# Side-chain swaps in a minibinder against a Galerina marginata lectin domain

The binder covered a surface made mostly of loops on the ricin B lectin domain-containing protein from Galerina marginata, where exposed hydrophobic side chains lay among charged ones. The binder itself was a helical miniprotein of 66 residues. All structures and binding effects described here were computed, and experiments might show otherwise.

Target sequence: MSLAPGIYLIRNRKTGFYIVPNNKTSSGDLVTTIKIGDQVPKEAKLTVSVDRTGVYTIESDSNLSVADSGKTDKNGKRYLEWQEGDYQWSIKAASTGLWNIKLVNDPKFAADNFTIGRNVILVENGDASETRWEFVSSG

Starting binder sequence: MKTLEEYKEEFKEDLPEFYKMAKYQLFYDRGGGYLSDEEQKKIIKENPDQLKQLEKDFILEYGENQ

Predicted structure:
Amino acid sequence: MSLAPGIYLIRNRKTGFYIVPNNKTSSGDLVTTIKIGDQVPKEAKLTVSVDRTGVYTIESDSNLSVADSGKTDKNGKRYLEWQEGDYQWSIKAASTGLWNIKLVNDPKFAADNFTIGRNVILVENGDASETRWEFVSSG
Amino acid sequence: MKTLEEYKEEFKEDLPEFYKMAKYQLFYDRGGGYLSDEEQKKIIKENPDQLKQLEKDFILEYGENQ
């Protein structure tokens, strides 16, 4: 089973929080998560695309891409940032309705947890609920 | 189970970040994400109790999940 391209809300299984750009997001800003109630912010609707090789991109409405920053935060956790250009991801079904978001060439998985800054990080174990994401169609 | 005050002391160097994230969440709750600086200031001024509650929630949530 493969994830269809489209416009999604992307919600973490562990936290229930959604990936969003920050207000006035610029290249280099942290990829963070928020709680969403009954009113869905426009910027939480992310465009997921896939190429012929099955490689995905995740873009904001301002065309910034979810990307590995290549950097670590003060707690030693590698984190994601918004970047110009198309950053490539492997998105694979982990179980019914739940997906991993993984680096194409590395066993590092996007994860959310209850962090101080609510930043999305990369972890090496894709089996835990913090690495499980729901892609909720928002089209 | 620690109290809010115990967590605030334990995480005192991180309190500004908890406040920043509480503001960010407040902006989404009250106005969505695309707010001018003036709209943000207005929302903060009009919702002091909600902002305090969000900050408390973030501190407790972080402390309970360590």
């Amino acid at each position: 089973m493969s994830l269809a391209p489209g416009i999604y809300l992307i919600r973490n299984r562990k936290t229930g929080f959604y990936i969003v750009p920050n207000n006035k997001t610029s290249s280099g800003d942290l990829v963070t998560t928020i709680k969403i109630g009954d009113q869905v912010p426009k910027e939480a609707k992310l465009t997921v695309s896939v190429d012929r090789t099955g490689v995905y991109t995740i873009e904001s409405d301002s065309n910034l891409s979810v990307a590995d920053s290549g950097k670590t935060d003060k707690n030693g956790k590698r984190y994601l940032e918004w970047q110009e250009g198309d950053y490539q991801w492997s998105i694979k079904a982990a179980s019914t309705g739940l997906w991993n978001i993984k680096l194409v060439n590395d066993p590092k998985f996007a994860a959310d947890n209850f962090t101080i800054g609510r930043n999305v990080i990369l972890v090496e174990n894709g089996d835990a609920s913090e690495t499980r994401w729901e892609f909720v169609s928002s089209g | 189970m620690k109290t809010l005050e115990e967590y605030k002391e334990e995480f005192k160097e991180d309190l500004p970040e908890f406040y920043k994230m509480a503001k960010y969440q407040l902006f989404y709750d009250r106005g969505g994400g695309y707010l001018s600086d003036e709209e943000q200031k207005k929302i903060i001024k009009e919702n002091p109790d909600q902002l305090k509650q969000l900050e408390k929630d973030f501190i407790l949530e972080y402390g309970e999940n360590q």

At the start, binder Asp14, Glu17, Phe18 and Met21 in helix 1, with Phe58 and Tyr62 in helix 3, surrounded the target loop from Thr115 to Arg118. Binder Tyr28 lay on target Val20, Ile34 and Pro41, while the binder loop from Gly33 to Leu35 formed hydrogen bonds nearby. Each mutant carried swaps in the binder and was compared with the parent, the best design up to that point.

1. Phe18→Tyr in helix 1 was predicted to weaken binding. The phenylalanine had rested against target Ile116, and the mutant could not be placed reliably. The added hydroxyl may have been a poor match for this nonpolar contact.

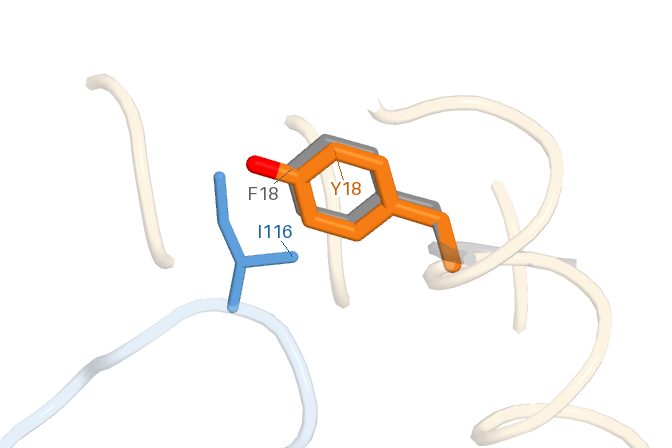
Phe18→Tyr beside target Ile116, with the old side chain in gray, the new one in orange and the target's residues in blue. Dashes in these pictures mark polar contacts in a single prediction; the text follows the consensus of the predictions, so the two can differ.

2. Gln25→Glu in helix 1 and Leu35→Gly in the loop gave a large predicted loss. Gln25 had hydrogen-bonded to the backbone of target Lys35, and the Leu35 backbone to target Asn23. No dependable complex emerged. Glutamate's side chain cannot donate a hydrogen bond and glycine loosens a loop, so either could have contributed.

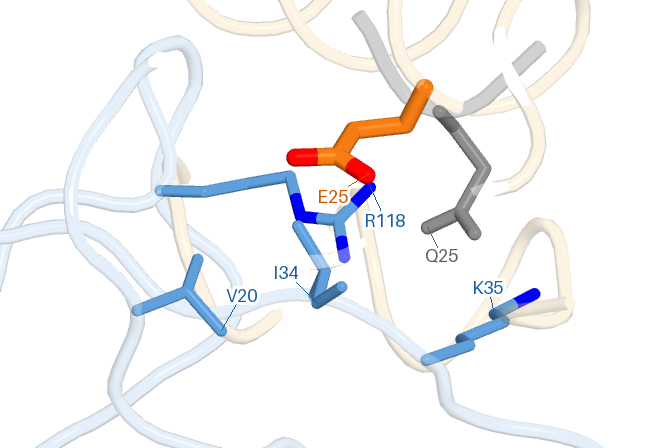
Gln25→Glu, overlaid on the parent's pose, near target Ile34, Lys35 and Arg118.

3. Leu35→Asn in the loop and Tyr62→Met in helix 3 were predicted to be very harmful. Leu35 had bonded through its backbone to target Asn23, and the Tyr62 ring had covered target Thr115 and Ile116. The new arrangement was uncertain, but flexible methionine may have been an inadequate substitute for a flat ring.

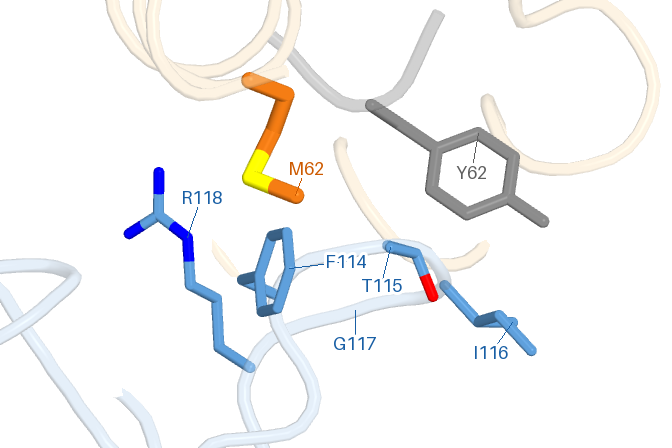
Tyr62→Met beside the target loop from Phe114 to Arg118.

4. Met21→Gln in helix 1 with Glu61→Val in helix 3 was predicted to be strongly deleterious. Met21 had lain against target Gly117 and Arg118, whereas Glu61 had only grazed the target. A polar amide at a packing position was a plausible cause, although the mutant's position was too uncertain to tell.

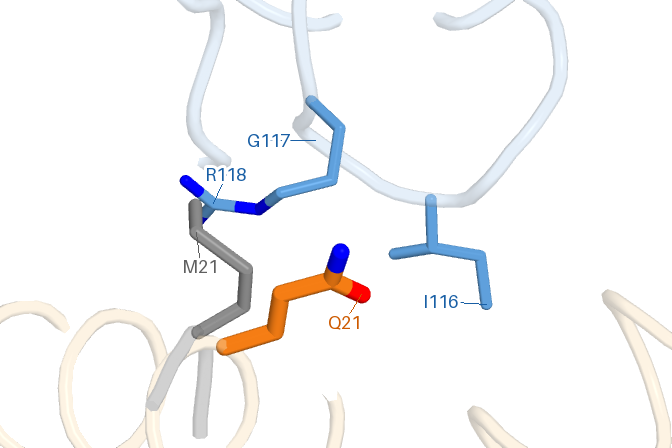
Met21→Gln with target Ile116, Gly117 and Arg118.

5. Glu17→Asp in helix 1 and Gln40→Thr in helix 2 were predicted to weaken binding greatly. Glu17 had leaned on target Ile116 and Gly117, and Gln40 had brushed target Asn23. The new contacts could not be established; the shorter aspartate perhaps fell short of the target loop.

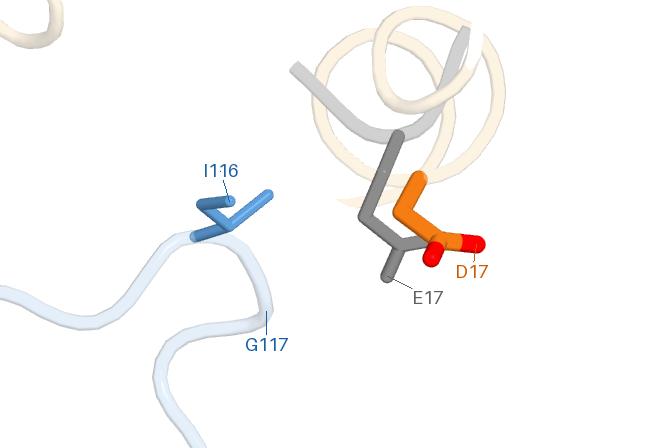
Glu17→Asp, superimposed on the parent's pose, with target Ile116 and Gly117.

6. Asp37→Glu in helix 2 was predicted to be neutral, and the parent was retained. A marginal contact with target Lys24 faded, while binder Tyr24 gained a hydrogen bond to target Thr32. This peripheral site apparently accepted either acid.

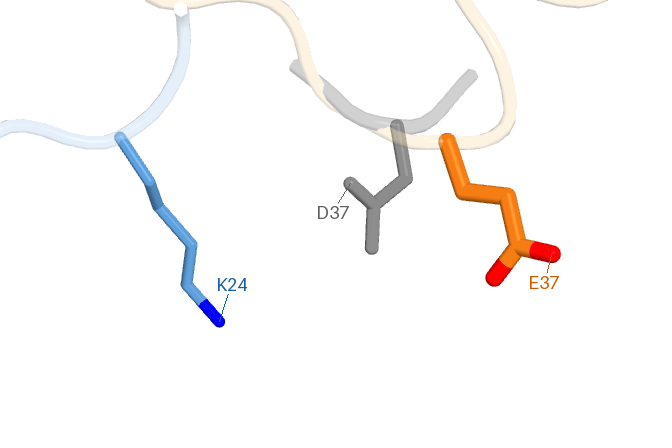
Asp37→Glu and target Lys24.

7. Phe58→Glu in helix 3 was predicted to be beneficial, and this mutant became the parent. Where the ring had rested on target Arg118, the carboxylate formed a salt bridge. Binder Tyr34 also met target Asn23, and binder Tyr24 bonded to target Thr32. That bond had brought no benefit in mutant 6, leaving charge pairing the likelier explanation.

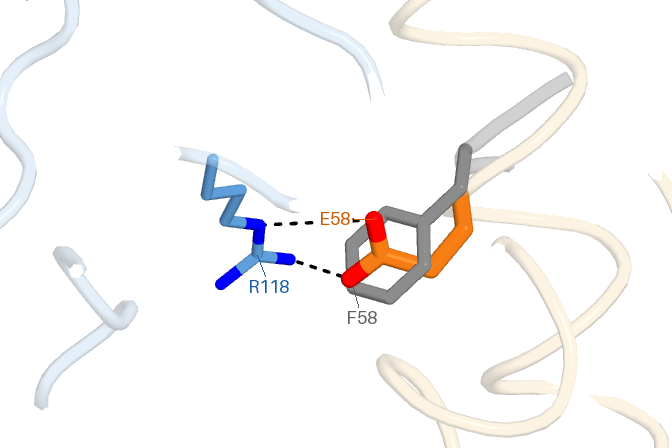
Phe58→Glu next to target Arg118.

8. Leu35→Thr in the loop with Asp57→Gln in helix 3 produced a predicted loss. Gln57 turned a faint contact with target Lys35 into a hydrogen bond, but the loop's backbone bond to target Asn23 disappeared, as did the bond from binder Tyr24 to target Thr32. The new bond apparently did not compensate.

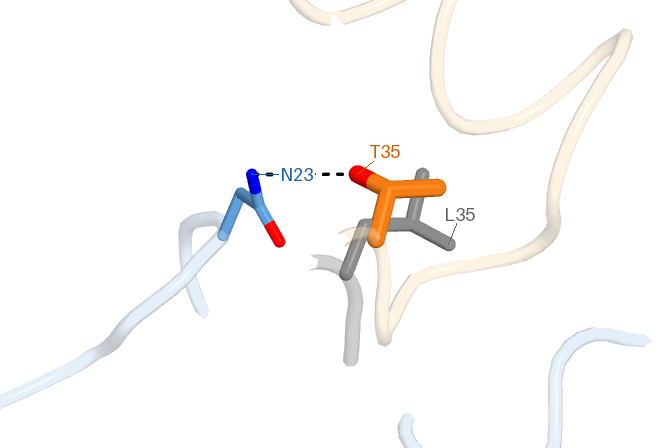
Leu35→Thr beside target Asn23.

9. Glu61→Arg in helix 3 was predicted to be harmless but was not adopted. In this parent, Glu61 formed a salt bridge with target Lys35. Arginine instead lay against target Phe17 and Phe114, near the like charge of target Arg118. Added packing may have balanced the poorer electrostatics.

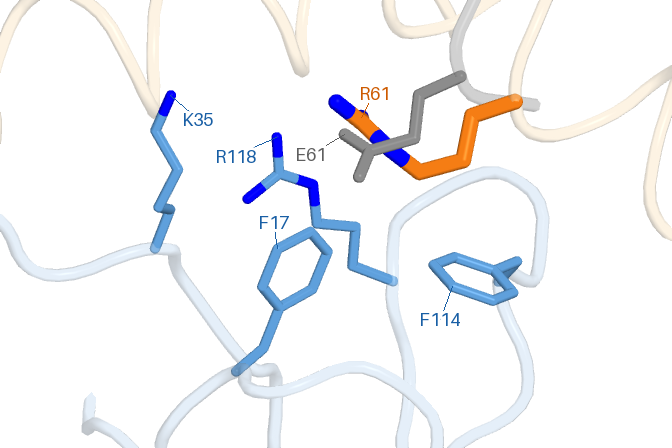
Glu61→Arg among target Phe17, Lys35, Phe114 and Arg118.

10. Glu61→Phe, at the same site, was predicted to be deleterious. The ring met target Phe17, but the salt bridge to target Lys35 was lost, along with binder Tyr24's bond to target Thr32. The aromatic contact seemed insufficient to replace them.

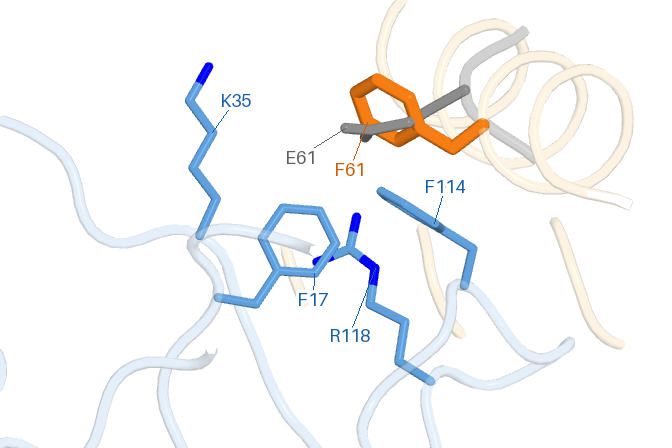
Glu61→Phe among target Phe17, Lys35, Phe114 and Arg118.

11. Tyr28→Gln in helix 1, Tyr34→Asn in the loop, and Asn65→Tyr and Gln66→Trp at the C-terminus gave a large predicted loss. Gln28 still reached target Val20, Ile34 and Pro41, but hydrogen-bonded to target Glu43 instead of the target Pro21 backbone. Asn34 lost the tyrosine's packing and its bond to target Asp61. New terminal contacts with target Lys14, Asn113 and Phe114 probably could not make up for the two missing rings.

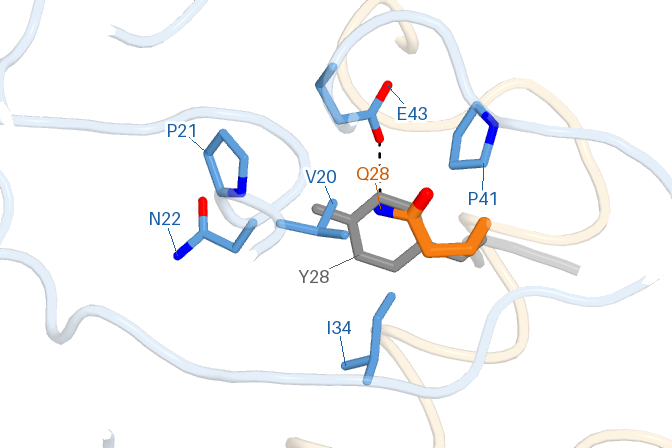
Tyr28→Gln with target Val20, Pro21, Ile34, Pro41 and Glu43.

12. Glu9→Lys and Met21→Val, both in helix 1, were predicted to strengthen binding and were carried forward. Position 9 had no lasting target contact before or after, and valine kept methionine's contacts with target Gly117 and Arg118. Binder Tyr28 lost touch with target Glu43. These contacts did not explain the gain.

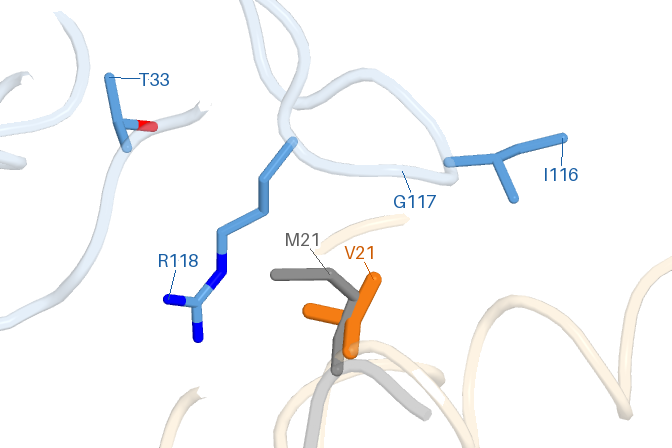
Met21→Val near target Thr33, Ile116, Gly117 and Arg118.

13. Phe27→Leu in helix 1, Gly32→Asn in the loop, Gln40→Asn in helix 2 and Glu58→Gln in helix 3 were predicted to be highly deleterious. The first three sites had only skimmed the surface around target Asn23. The complex was poorly defined, with removal of the charge paired to target Arg118 a likely contributor.

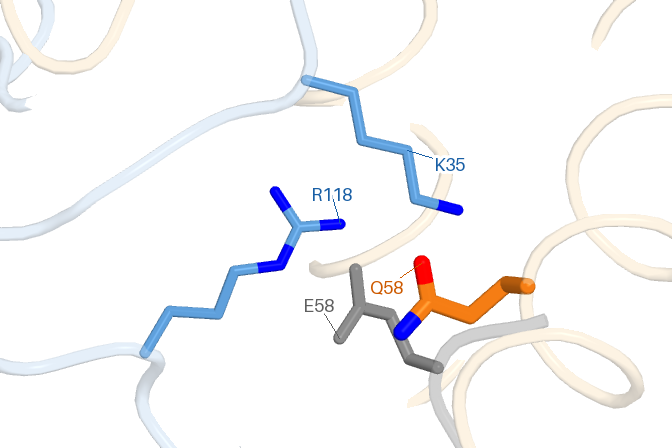
Glu58→Gln, overlaid on the parent's pose, with target Lys35 and Arg118.

14. Glu17→Gln, Phe18→Val and Asp29→Ser in helix 1, with Tyr62→Phe in helix 3, were predicted to weaken binding sharply. Asp29 had scarcely reached target Lys35, but the other three had all contacted target Ile116. Altering them together may have disrupted that cluster, though no trustworthy placement was obtained.

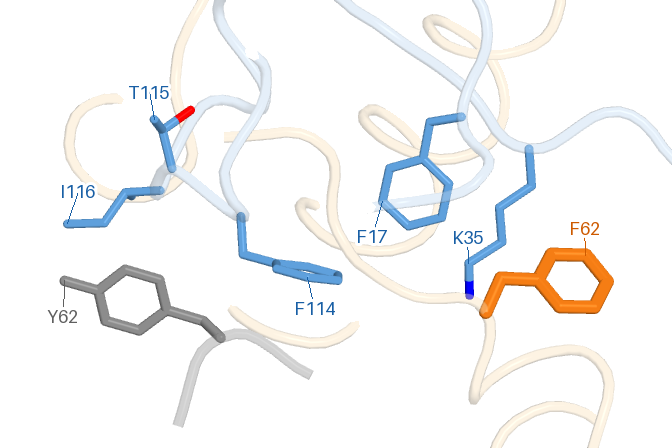
Tyr62→Phe, superimposed on the parent's pose, near target Phe114, Thr115 and Ile116.

15. Gln25→Asp and Tyr28→His in helix 1, Asp37→Ala in helix 2 and Glu61→Asp in helix 3 brought a severe predicted loss. In the parent, Gln25 hydrogen-bonded to target Lys35 and Arg118, Tyr28 covered its hydrophobic patch, and Asp37 and Glu61 paired with target Lys24 and Lys35, respectively. Every replacement was shorter and may have missed its partners, but the binding geometry remained unresolved.

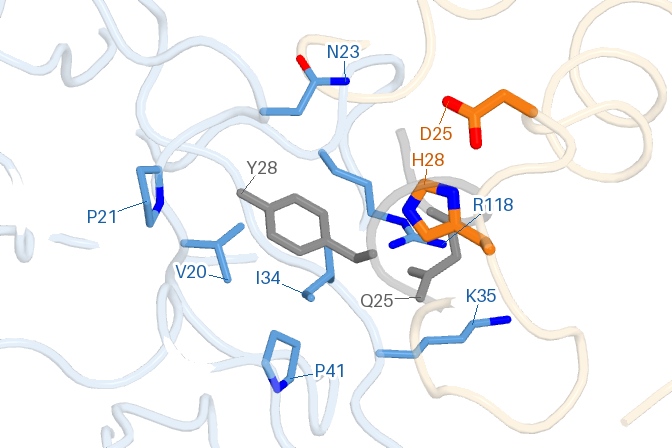
Tyr28→His and Gln25→Asp, overlaid on the parent's pose, with target Val20, Pro21, Ile34, Lys35, Pro41 and Arg118.

16. Phe27→Ala in helix 1 and Gly33→Ala in the loop were predicted to be very harmful. Ala33 pressed against target Glu43 in place of glycine's backbone hydrogen bond, and position 27 lost a slight contact with target Asn23. Helix 2 gained contacts with target Asn23 and Lys24. The added methyl may have distorted the loop, although removing the Phe27 ring could also have mattered.

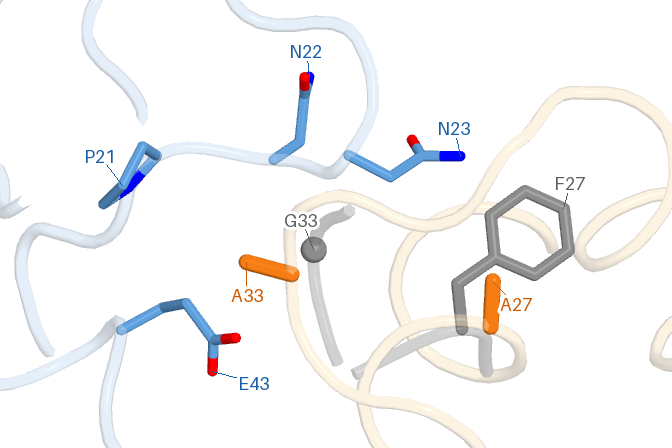
Gly33→Ala and Phe27→Ala near target Pro21, Asn22, Asn23 and Glu43.

17. Tyr24→Thr and Arg30→Leu in helix 1, with Glu55→Phe and Glu61→Arg in helix 3, yielded a predicted gain, and all four entered the parent. Thr24 largely withdrew from target Asn22 and Asn23, while positions 30 and 55 stayed off the interface. Arg61 remained against target Phe17 but gave up the salt bridge to target Lys35 and approached target Arg118. Binder Tyr28 regained target Glu43, whereas helix 3 lost contacts with target Phe114 and Thr115. The contacts offered no clear explanation, and no single swap could be credited.

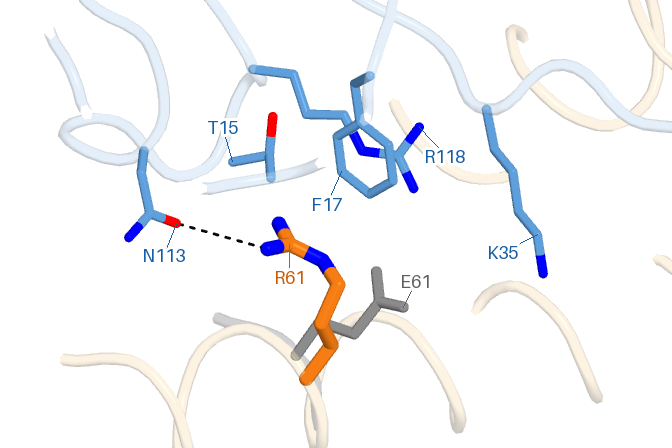
Glu61→Arg with target Thr15, Phe17, Lys35, Asn113 and Arg118.

18. Glu58→Lys and Arg61→Ala in helix 3 were predicted to weaken binding substantially. Lys58 hydrogen-bonded to the backbone of target Thr115 but put a positive charge beside target Arg118, which lost both its salt bridge and its bond from binder Gln25. Ala61 no longer reached target Phe17. Charge reversal probably contributed, despite contacts gained elsewhere, but its effect was not isolated.

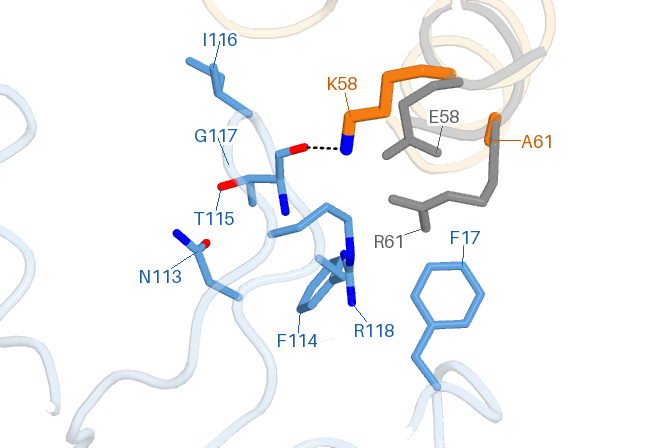
Glu58→Lys and Arg61→Ala beside target Phe17 and the target loop from Asn113 to Arg118.

19. Glu17→Asp and Phe27→Asn in helix 1, Gly32→Asn in the loop and Glu58→Asp in helix 3 were predicted to be strongly deleterious. Phe27 and Gly32 had made little or no contact, whereas Glu17 had lain on target Ile116 and Gly117, and Glu58 had paired with target Arg118. Both acids kept their charge, so lost reach may have mattered, though the mutant's orientation was unclear.

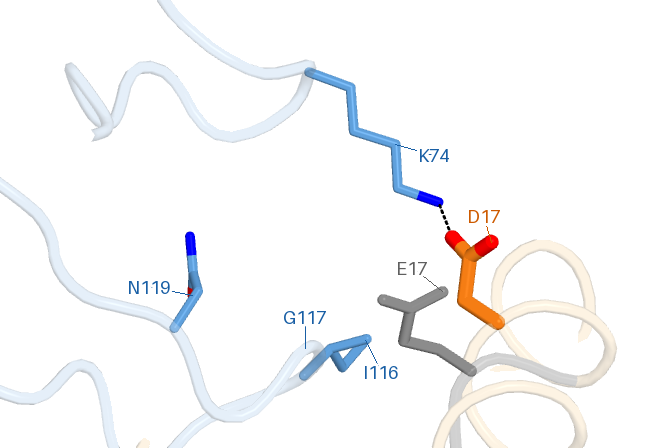
Glu17→Asp near target Lys74, Ile116, Gly117 and Asn119.

The best design was mutant 17, which carried Glu9→Lys, Met21→Val, Tyr24→Thr, Arg30→Leu, Glu55→Phe, Phe58→Glu and Glu61→Arg. It showed a large predicted gain over the start, and its interface was modelled with confidence.

Final binder sequence: MKTLEEYKKEFKEDLPEFYKVAKTQLFYDLGGGYLSDEEQKKIIKENPDQLKQLFKDEILRYGENQ

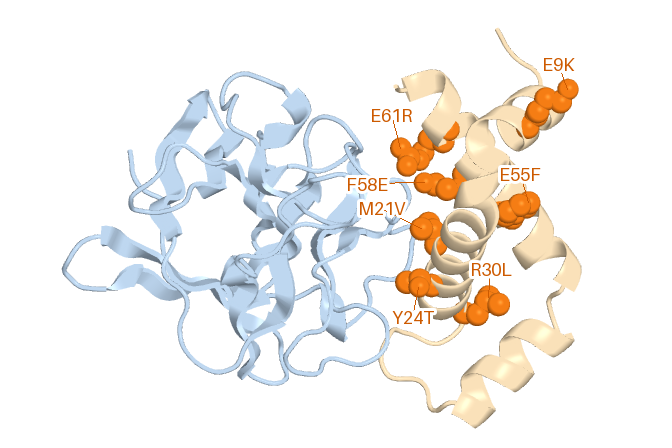
The final complex, with the target in pale blue, the binder in pale orange and side chains that differ from the start as orange spheres.

Overall, the predictions favored a binder that enclosed target Ile116 and Gly117 and offered target Arg118 an opposite charge. Binder Asp14, Glu17, Phe18 and Tyr62 supplied the packing, with nonpolar valine or methionine at position 21, and Asp14 also paired with target Lys74. Glutamate at binder position 58 supplied the charge and was the only swap predicted to help on its own. Across the rest of the site, the favored binder kept the Gln25 amide for target Lys35 and Arg118, Tyr28 for the hydrophobic patch and target Pro21 backbone, Gly33 for target Glu43, and Tyr34 for target Asp61. Binder position 37 tolerated either acid, and position 61 glutamate or arginine.

The predictions disfavored tyrosine at binder position 18 and phenylalanine at 61. With less certainty, because these swaps came in combinations, they also argued against shortening Glu17, placing a polar residue at 21, making Gln25 acidic, replacing Tyr28 or Tyr62, altering the loop from Gly32 to Leu35, and shortening, neutralizing or reversing the acid at 58.